Interviewer: We start with two sequences. The target is probable thymidylate kinase from Thermoplasma acidophilum: MFIAIEGIDGAGKTTLARGIGNMLLGEGYRVYMTKEPTDGMENYAGDGVELFLKFTINRYAHQREIDRHIKNGEIVICDRYIRSSYAYQFEGIAEFFGNSEKAWEWMDSVSEIIKIRPDVQIYVDVDEETAMERISRRGLRNPHFENEQKLRSVRQIYKGFQWDLIVDGGRDKEAIISETFEKIIARLRQEKT
The binder is a 63-residue minibinder, and its starting sequence is: MKEKYKNKKLKKKFFKLLQESVKSLAKQGFPDEDIKKLLEKLIKIHKKYGIDDLDEYAKYIMR

The predicted pose of the binder on its target:
Amino acid sequence: MFIAIEGIDGAGKTTLARGIGNMLLGEGYRVYMTKEPTDGMENYAGDGVELFLKFTINRYAHQREIDRHIKNGEIVICDRYIRSSYAYQFEGIAEFFGNSEKAWEWMDSVSEIIKIRPDVQIYVDVDEETAMERISRRGLRNPHFENEQKLRSVRQIYKGFQWDLIVDGGRDKEAIISETFEKIIARLRQEKT
Amino acid sequence: MKEKYKNKKLKKKFFKLLQESVKSLAKQGFPDEDIKKLLEKLIKIHKKYGIDDLDEYAKYIMR
Repeated sequence: MFIAIEGIDGAGKTTLARGIGNMLLGEGYRVYMTKEPTDGMENYAGDGVELFLKFTINRYAHQREIDRHIKNGEIVICDRYIRSSYAYQFEGIAEFFGNSEKAWEWMDSVSEIIKIRPDVQIYVDVDEETAMERISRRGLRNPHFENEQKLRSVRQIYKGFQWDLIVDGGRDKEAIISETFEKIIARLRQEKT
Repeated sequence: MKEKYKNKKLKKKFFKLLQESVKSLAKQGFPDEDIKKLLEKLIKIHKKYGIDDLDEYAKYIMR
């Protein structure tokens, strides 16, 4: 099972991923936890078109690792995947093409090189004000991606996708982890039949 | 006209990206054959945007 977790910066994705990963380990599953970009954010600068291509090539390399762990019988939990690139780069790509439909078509075409796709897509929803508060408590932020106007735009794009699970990132973390875990374990038990 | 100008800009970004990507993937231990397959896929995708002279460039950057 390949699980992708998506959401704006400050949504609580890392905490959720770690929490459900630990609970799955406690149930005797093997778990591989990973994130994108795999090599950190300092190598990622440019406009929307350049960033989308760079993230997709990092993902092209990363999908082989994910596939290896899946085939080895592990549950893969990935913090950010394909939909992050759509959500964060769409506005810049639409500006480049002067056409939202062409921008989306181009993103779909480039994304065809990514064959390893999540079985479960989880969206952690949080309002941008709460996200900005959480980011501020960390003391370090990325000004390119971590401002309220950008996060609002990204959140609206995320909300336009269909998700297997939507998580209220404003709720208590222990409750969110427990509830998300129960939904994942139910899916795993159904697949055994 | 505007579409041709945007395709020229896209082509420049794409050439730069291809060169950087070959270096990055090679550093990560990808075999040359896998890097070549990626380049061929990306070139095929971008032919519909008027980027059709990439075959010779891909051979060059793999050398």
Where do the two meet?

Designer: Mostly on target helices. Phe96, Phe97 and Trp106 form an aromatic patch, and Leu53, Ile57 and Tyr60 add more greasy surface. Charged residues sit among them: Asp47, Glu50, Arg64, Lys102, Glu105 and Glu112. The binder covers this with helix 1, helix 2 and the loop between them. Structures and binding effects alike are calculated here; none has been observed in an experiment.

Interviewer: Take Tyr49, on binder helix 2, against target Phe97 and Trp106. What does Y49F do?

Designer: Predicted affinity is higher, so this mutant becomes the best design so far. Phe49 keeps Trp106 and now also meets the target's Lys102 and Glu105. Perhaps a ring without a polar hydroxyl simply suits this largely nonpolar spot better.

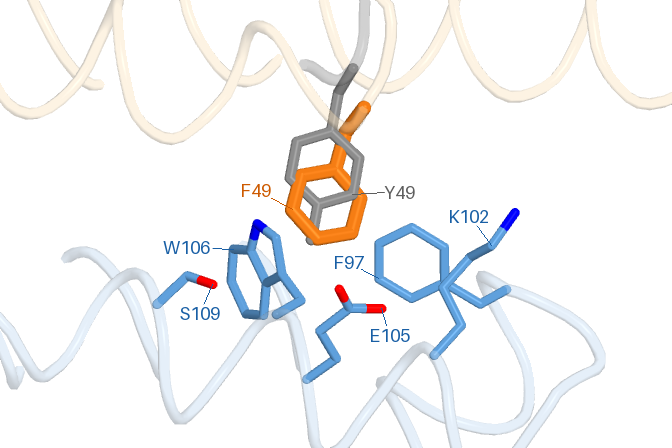
Y49F, with the old side chain gray, the new one orange, and target residues Phe97, Lys102, Glu105, Trp106 and Ser109 blue. Throughout, dashed lines are the polar contacts of just the one model drawn; some don't hold up in repeat predictions, and the text doesn't count them.

Interviewer: Phe30 sits in the binder's loop, against target Tyr60, Ala61 and Arg64. What about F30E, which puts a negative charge near that arginine?

Designer: There is a large predicted loss, and the replacement is dropped. Glu30 does form a salt bridge with Arg64, but the contacts with Tyr60 and Ala61 go. The likely reason is that one charge pair doesn't repay the lost nonpolar contact.

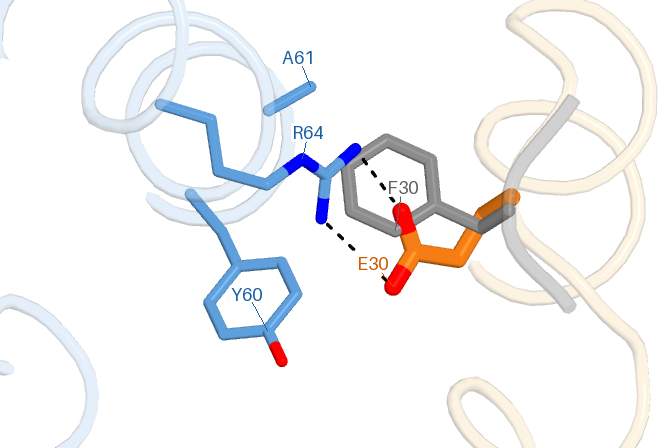
F30E beside target residues Tyr60, Ala61 and Arg64.

Interviewer: Next, a pair: L10M on helix 1, facing Phe96 and Phe97, and K48R on helix 2, near Ser109.

Designer: Computed binding stays about level, so the best design so far is unchanged. Met10 reaches Val49 and Trp106 as well as the two phenylalanines, and Arg48 gains a salt bridge with target Glu112. Those extra contacts bring no clear predicted benefit.

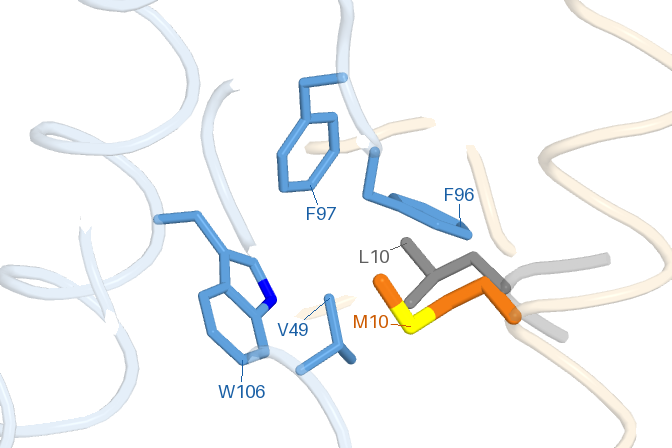
L10M beside target residues Val49, Phe96, Phe97 and Trp106.

Interviewer: Now K9E/F14L, both on helix 1. Lys9 lies against target Phe96, while Phe14 only grazes Leu53.

Designer: This double mutant is predicted to bind far better, and both replacements are carried forward. The contacts don't explain why: Glu9 still rests on Phe96, Leu14 has no steady target contact, and Leu10 picks up Trp106. Nor can the gain be divided between the two.

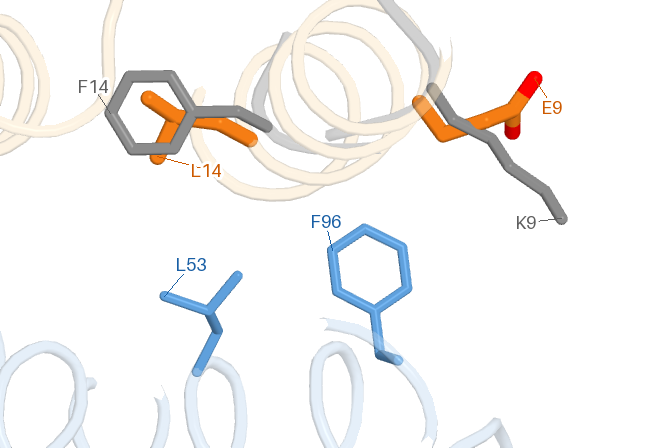
K9E and F14L beside target residues Leu53 and Phe96.

Interviewer: E9H/K13Q/E20D changes three helix 1 positions. Lys13 bridges to target Asp47 and Glu50, and Glu20 sits loosely near Lys54.

Designer: Predicted affinity is lower, and none of the three is kept. His9 holds on to Phe96, but Gln13 has only slight contact with Asp47 and Glu50, and Asp20 has no steady contact. Losing the positive charge at 13 is a plausible cause, though the replacements came together.

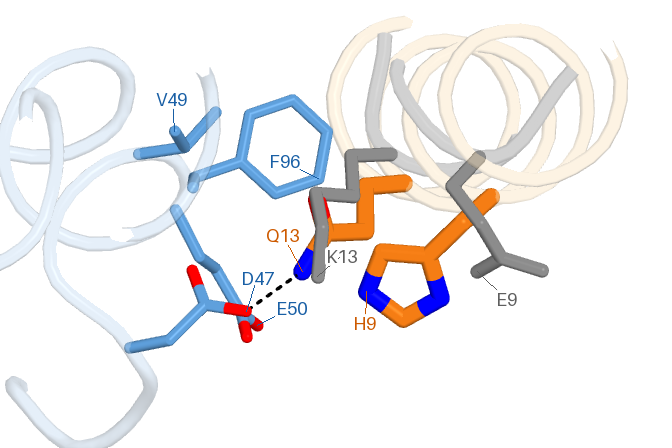
E9H and K13Q beside target residues Asp47, Val49, Glu50 and Phe96.

Interviewer: What of E9Y/L38M? Leu38, on helix 2, touches target Tyr60 and Ile113.

Designer: Computed binding goes down sharply, and the best design so far stands. Tyr9 keeps Phe96 and adds a hydrogen bond to Asp47; Met38 swaps Ile113 for Ile57. Meanwhile Leu10 loses Phe97 and Trp106, which may matter, but the two replacements can't be separated.

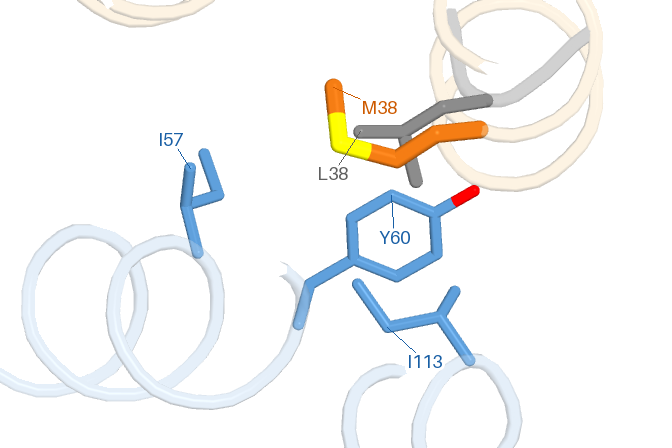
L38M beside target residues Ile57, Tyr60 and Ile113.

Interviewer: K48R/F49L changes neighbours on helix 2. Lys48 bridges to Glu112, and Phe49 covers Lys102, Glu105, Trp106 and Ser109. Would leucine do?

Designer: The pair is predicted to bind worse and is set aside. Arg48 keeps the Glu112 bridge, while Leu49 loses Lys102. Leucine is nonpolar but lacks an aromatic ring, which may be what this spot misses.

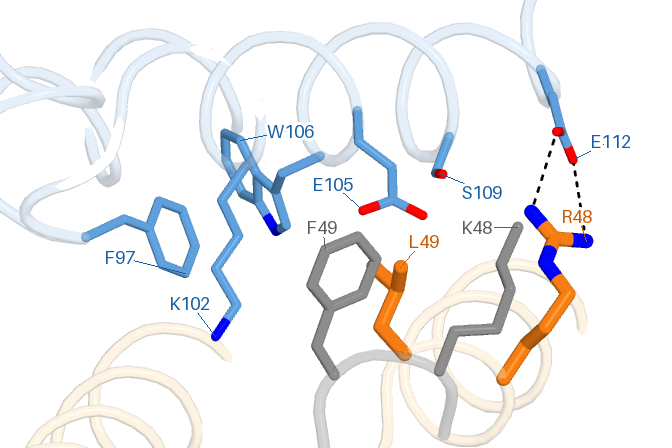
K48R and F49L beside target residues Phe97, Lys102, Glu105, Trp106, Ser109 and Glu112.

Interviewer: Back to Lys13, this time alone: K13F.

Designer: A predicted loss, so lysine stays. Phe13 still touches Asp47, Val49 and Glu50, but both salt bridges vanish, as does the contact with Phe96. A neutral ring can't answer two acidic residues, which probably accounts for the drop.

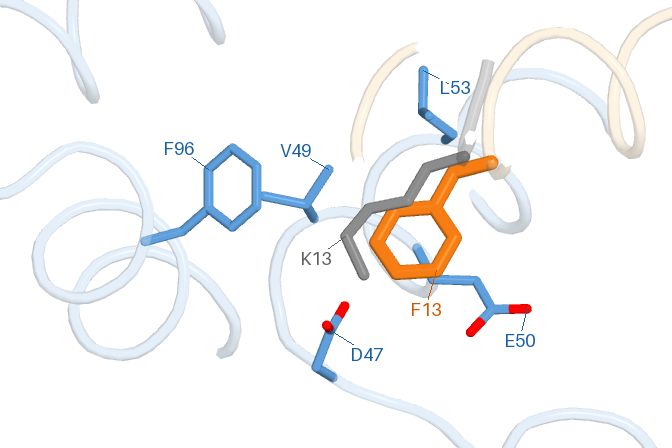
K13F beside target residues Asp47, Val49, Glu50, Leu53 and Phe96.

Interviewer: Lys6, near the start of helix 1, hydrogen-bonds to the backbone of target Phe97 and lies on its side chain. What does K6I change?

Designer: Very little: computed binding is about the same, and the replacement isn't adopted. Ile6 gives up the hydrogen bond but touches both Phe96 and Phe97. Added nonpolar contact may roughly offset the lost polar one.

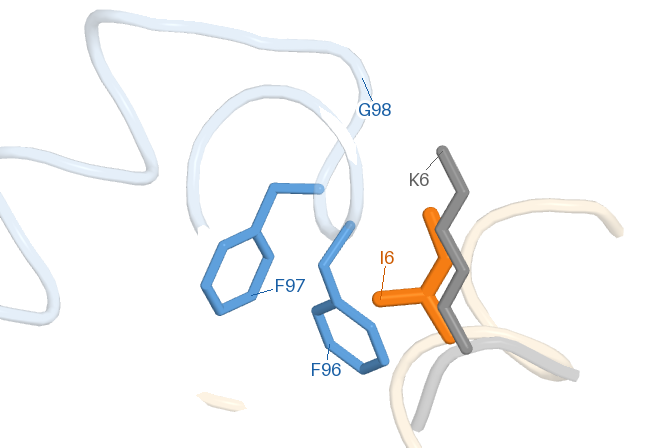
K6I beside target residues Phe96, Phe97 and Gly98.

Interviewer: L17I/F30L trims two nonpolar positions. Leu17, on helix 1, meets target Leu53, Lys54 and Ile57; Phe30 is the loop residue from before.

Designer: Predicted affinity hardly shifts, and the best design so far stays put. Ile17 trades Ile57 for Glu50, and Leu30 keeps only Arg64. Both positions remain nonpolar, which may be why the pair is tolerated.

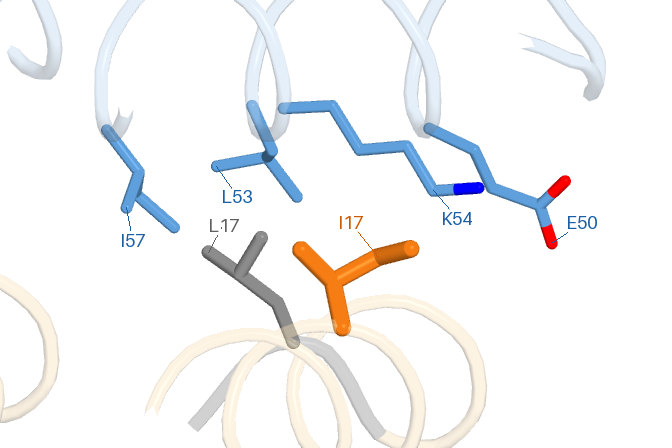
L17I beside target residues Glu50, Leu53, Lys54 and Ile57.

Interviewer: Asp34, on helix 2, is loosely placed near target Tyr60 and Arg64. Does D34E, one carbon longer, help?

Designer: Not discernibly; the mutant comes out level with its parent and isn't carried forward. Glu34 gains a hydrogen bond to Tyr60, while Lys41 loses its contact with Ile113. With the charge unchanged, a small effect is unsurprising.

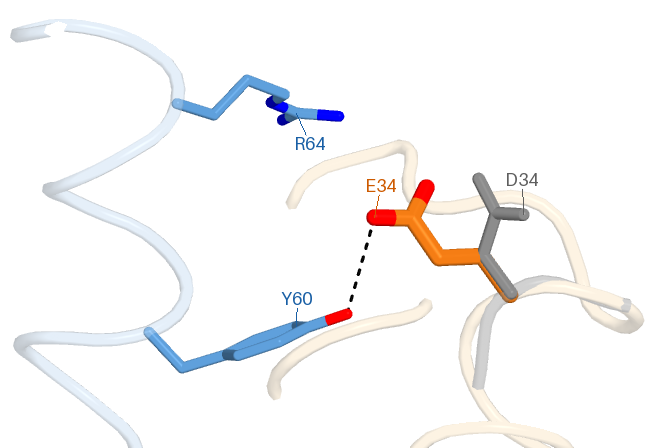
D34E, tested alone, beside target residues Tyr60 and Arg64.

Interviewer: And E9K/L14F/D34E, which restores the starting residues at 9 and 14 and adds that same glutamate?

Designer: It is predicted to bind worse, so Glu9 and Leu14 remain. Lys9 still touches Phe96, and Glu34 again bonds to Tyr60, but Glu3 loses its salt bridge with Lys102 and Leu10 loses Trp106. As D34E alone is neutral, suspicion falls on 9 and 14, without saying which.

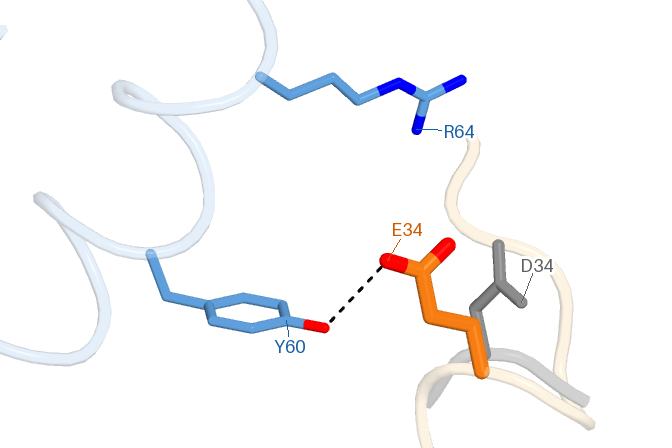
D34E, tested with E9K and L14F, beside target residues Tyr60 and Arg64.

Interviewer: Suppose the hydroxyl returns at 49: F49Y.

Designer: Computed binding goes down, and phenylalanine is retained. Tyr49 touches Phe97 and Trp106 but no longer Lys102, Glu105 or Ser109. This agrees with the earlier exchange: the extra polar group seems unwelcome here.

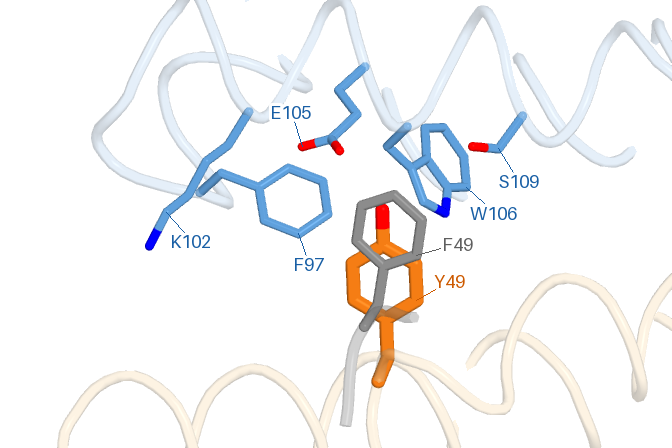
F49Y beside target residues Phe97, Lys102, Glu105, Trp106 and Ser109.

Interviewer: Leu25, late in helix 1, rests on target Tyr60. Would the larger ring of L25F be better?

Designer: Far worse, by prediction, and it is rejected. Phe25 itself gains Ile57 and Ala61. Elsewhere, though, Lys13 loses its bridge to Glu50, Phe30 leaves Tyr60 and Leu38 leaves Ile113. The ring may be too bulky for its neighbours to stay in place.

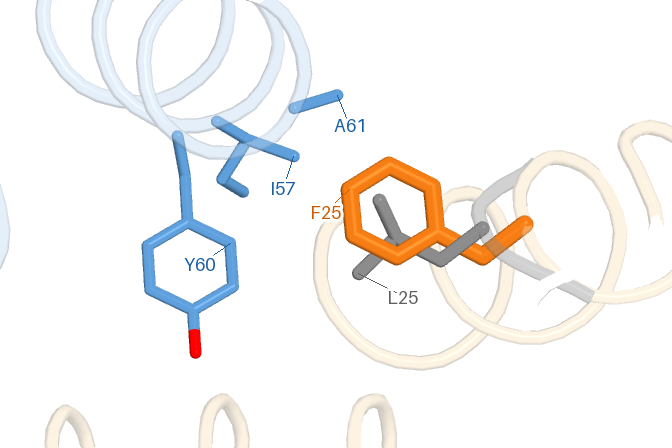
L25F beside target residues Ile57, Tyr60 and Ala61.

Interviewer: Gln28, at the end of helix 1, just brushes target Ala61. What about Q28H?

Designer: Predicted affinity is lower, so glutamine stays. His28 makes firmer contact with Ala61, and its backbone hydrogen-bonds to Arg64. Yet Lys6 shifts from Phe97 to Phe96, and Leu10 loses Trp106. Those distant losses may outweigh the local gain.

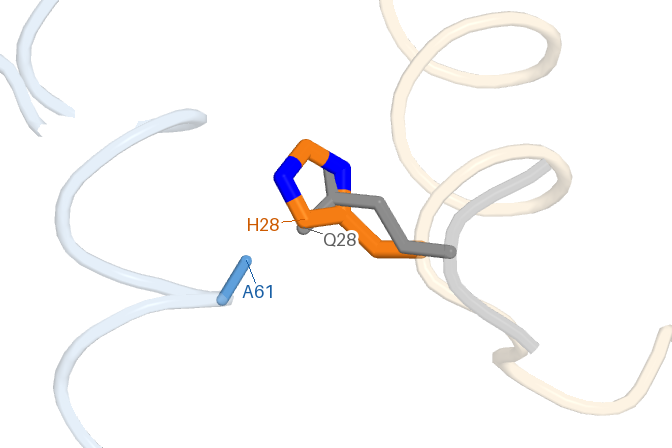
Q28H beside target residue Ala61.

Interviewer: A26S/D34E/A58I combines Glu34 with two positions that have no steady target contact, Ala26 on helix 1 and Ala58 on helix 3.

Designer: This triple mutant shows a predicted gain and becomes the best design so far. Glu34 now forms a salt bridge with Arg64, and Lys41 moves away from the like charge of Lys115. Since D34E alone is neutral, the gain can't be pinned on it; Ser26 and Ile58 still don't touch the target, so any help from them would be indirect.

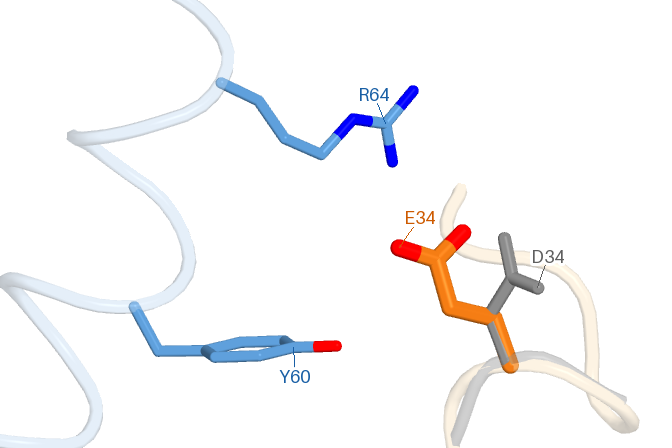
D34E, tested with A26S and A58I, beside target residues Tyr60 and Arg64.

Interviewer: So where does the design end up?

Designer: That triple mutant is the overall best, predicted to bind far better than the start. It carries Y49F, K9E, F14L, A26S, D34E and A58I: MKEKYKNKELKKKLFKLLQESVKSLSKQGFPDEEIKKLLEKLIKIHKKFGIDDLDEYIKYIMR

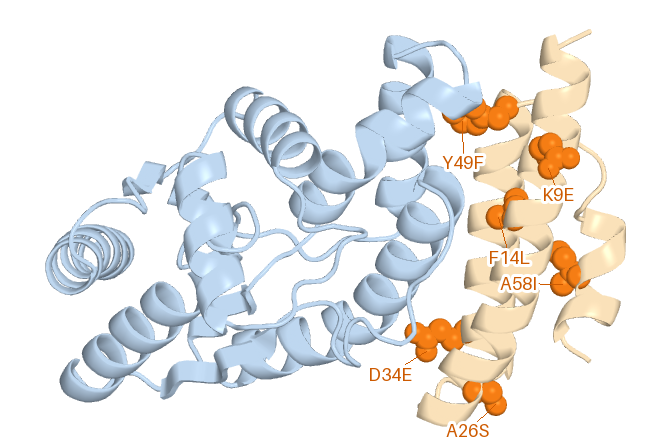
The whole final complex, target pale blue and binder pale orange, with the side chains that differ from the start as orange spheres.

Interviewer: What, then, does this target want from a binder?

Designer: The predictions favor an aromatic, hydroxyl-free side chain at 49, over Trp106: phenylalanine beats tyrosine in both directions, and leucine does worse, though alongside K48R. They favor a positive charge at 13, facing Asp47 and Glu50. Position 30 should be nonpolar: glutamate is costly despite its salt bridge, while leucine is tolerated alongside L17I. Position 25 suits leucine, not a bulkier ring.

Glu9 with Leu14 is the favored pair, for reasons the contacts don't show. Some positions look forgiving: isoleucine serves about as well as lysine at 6, and either acid works at 34. The thing to avoid is judging a replacement by its own new contacts. Phe25, His28 and Glu30 all gain some, and all are predicted to bind worse.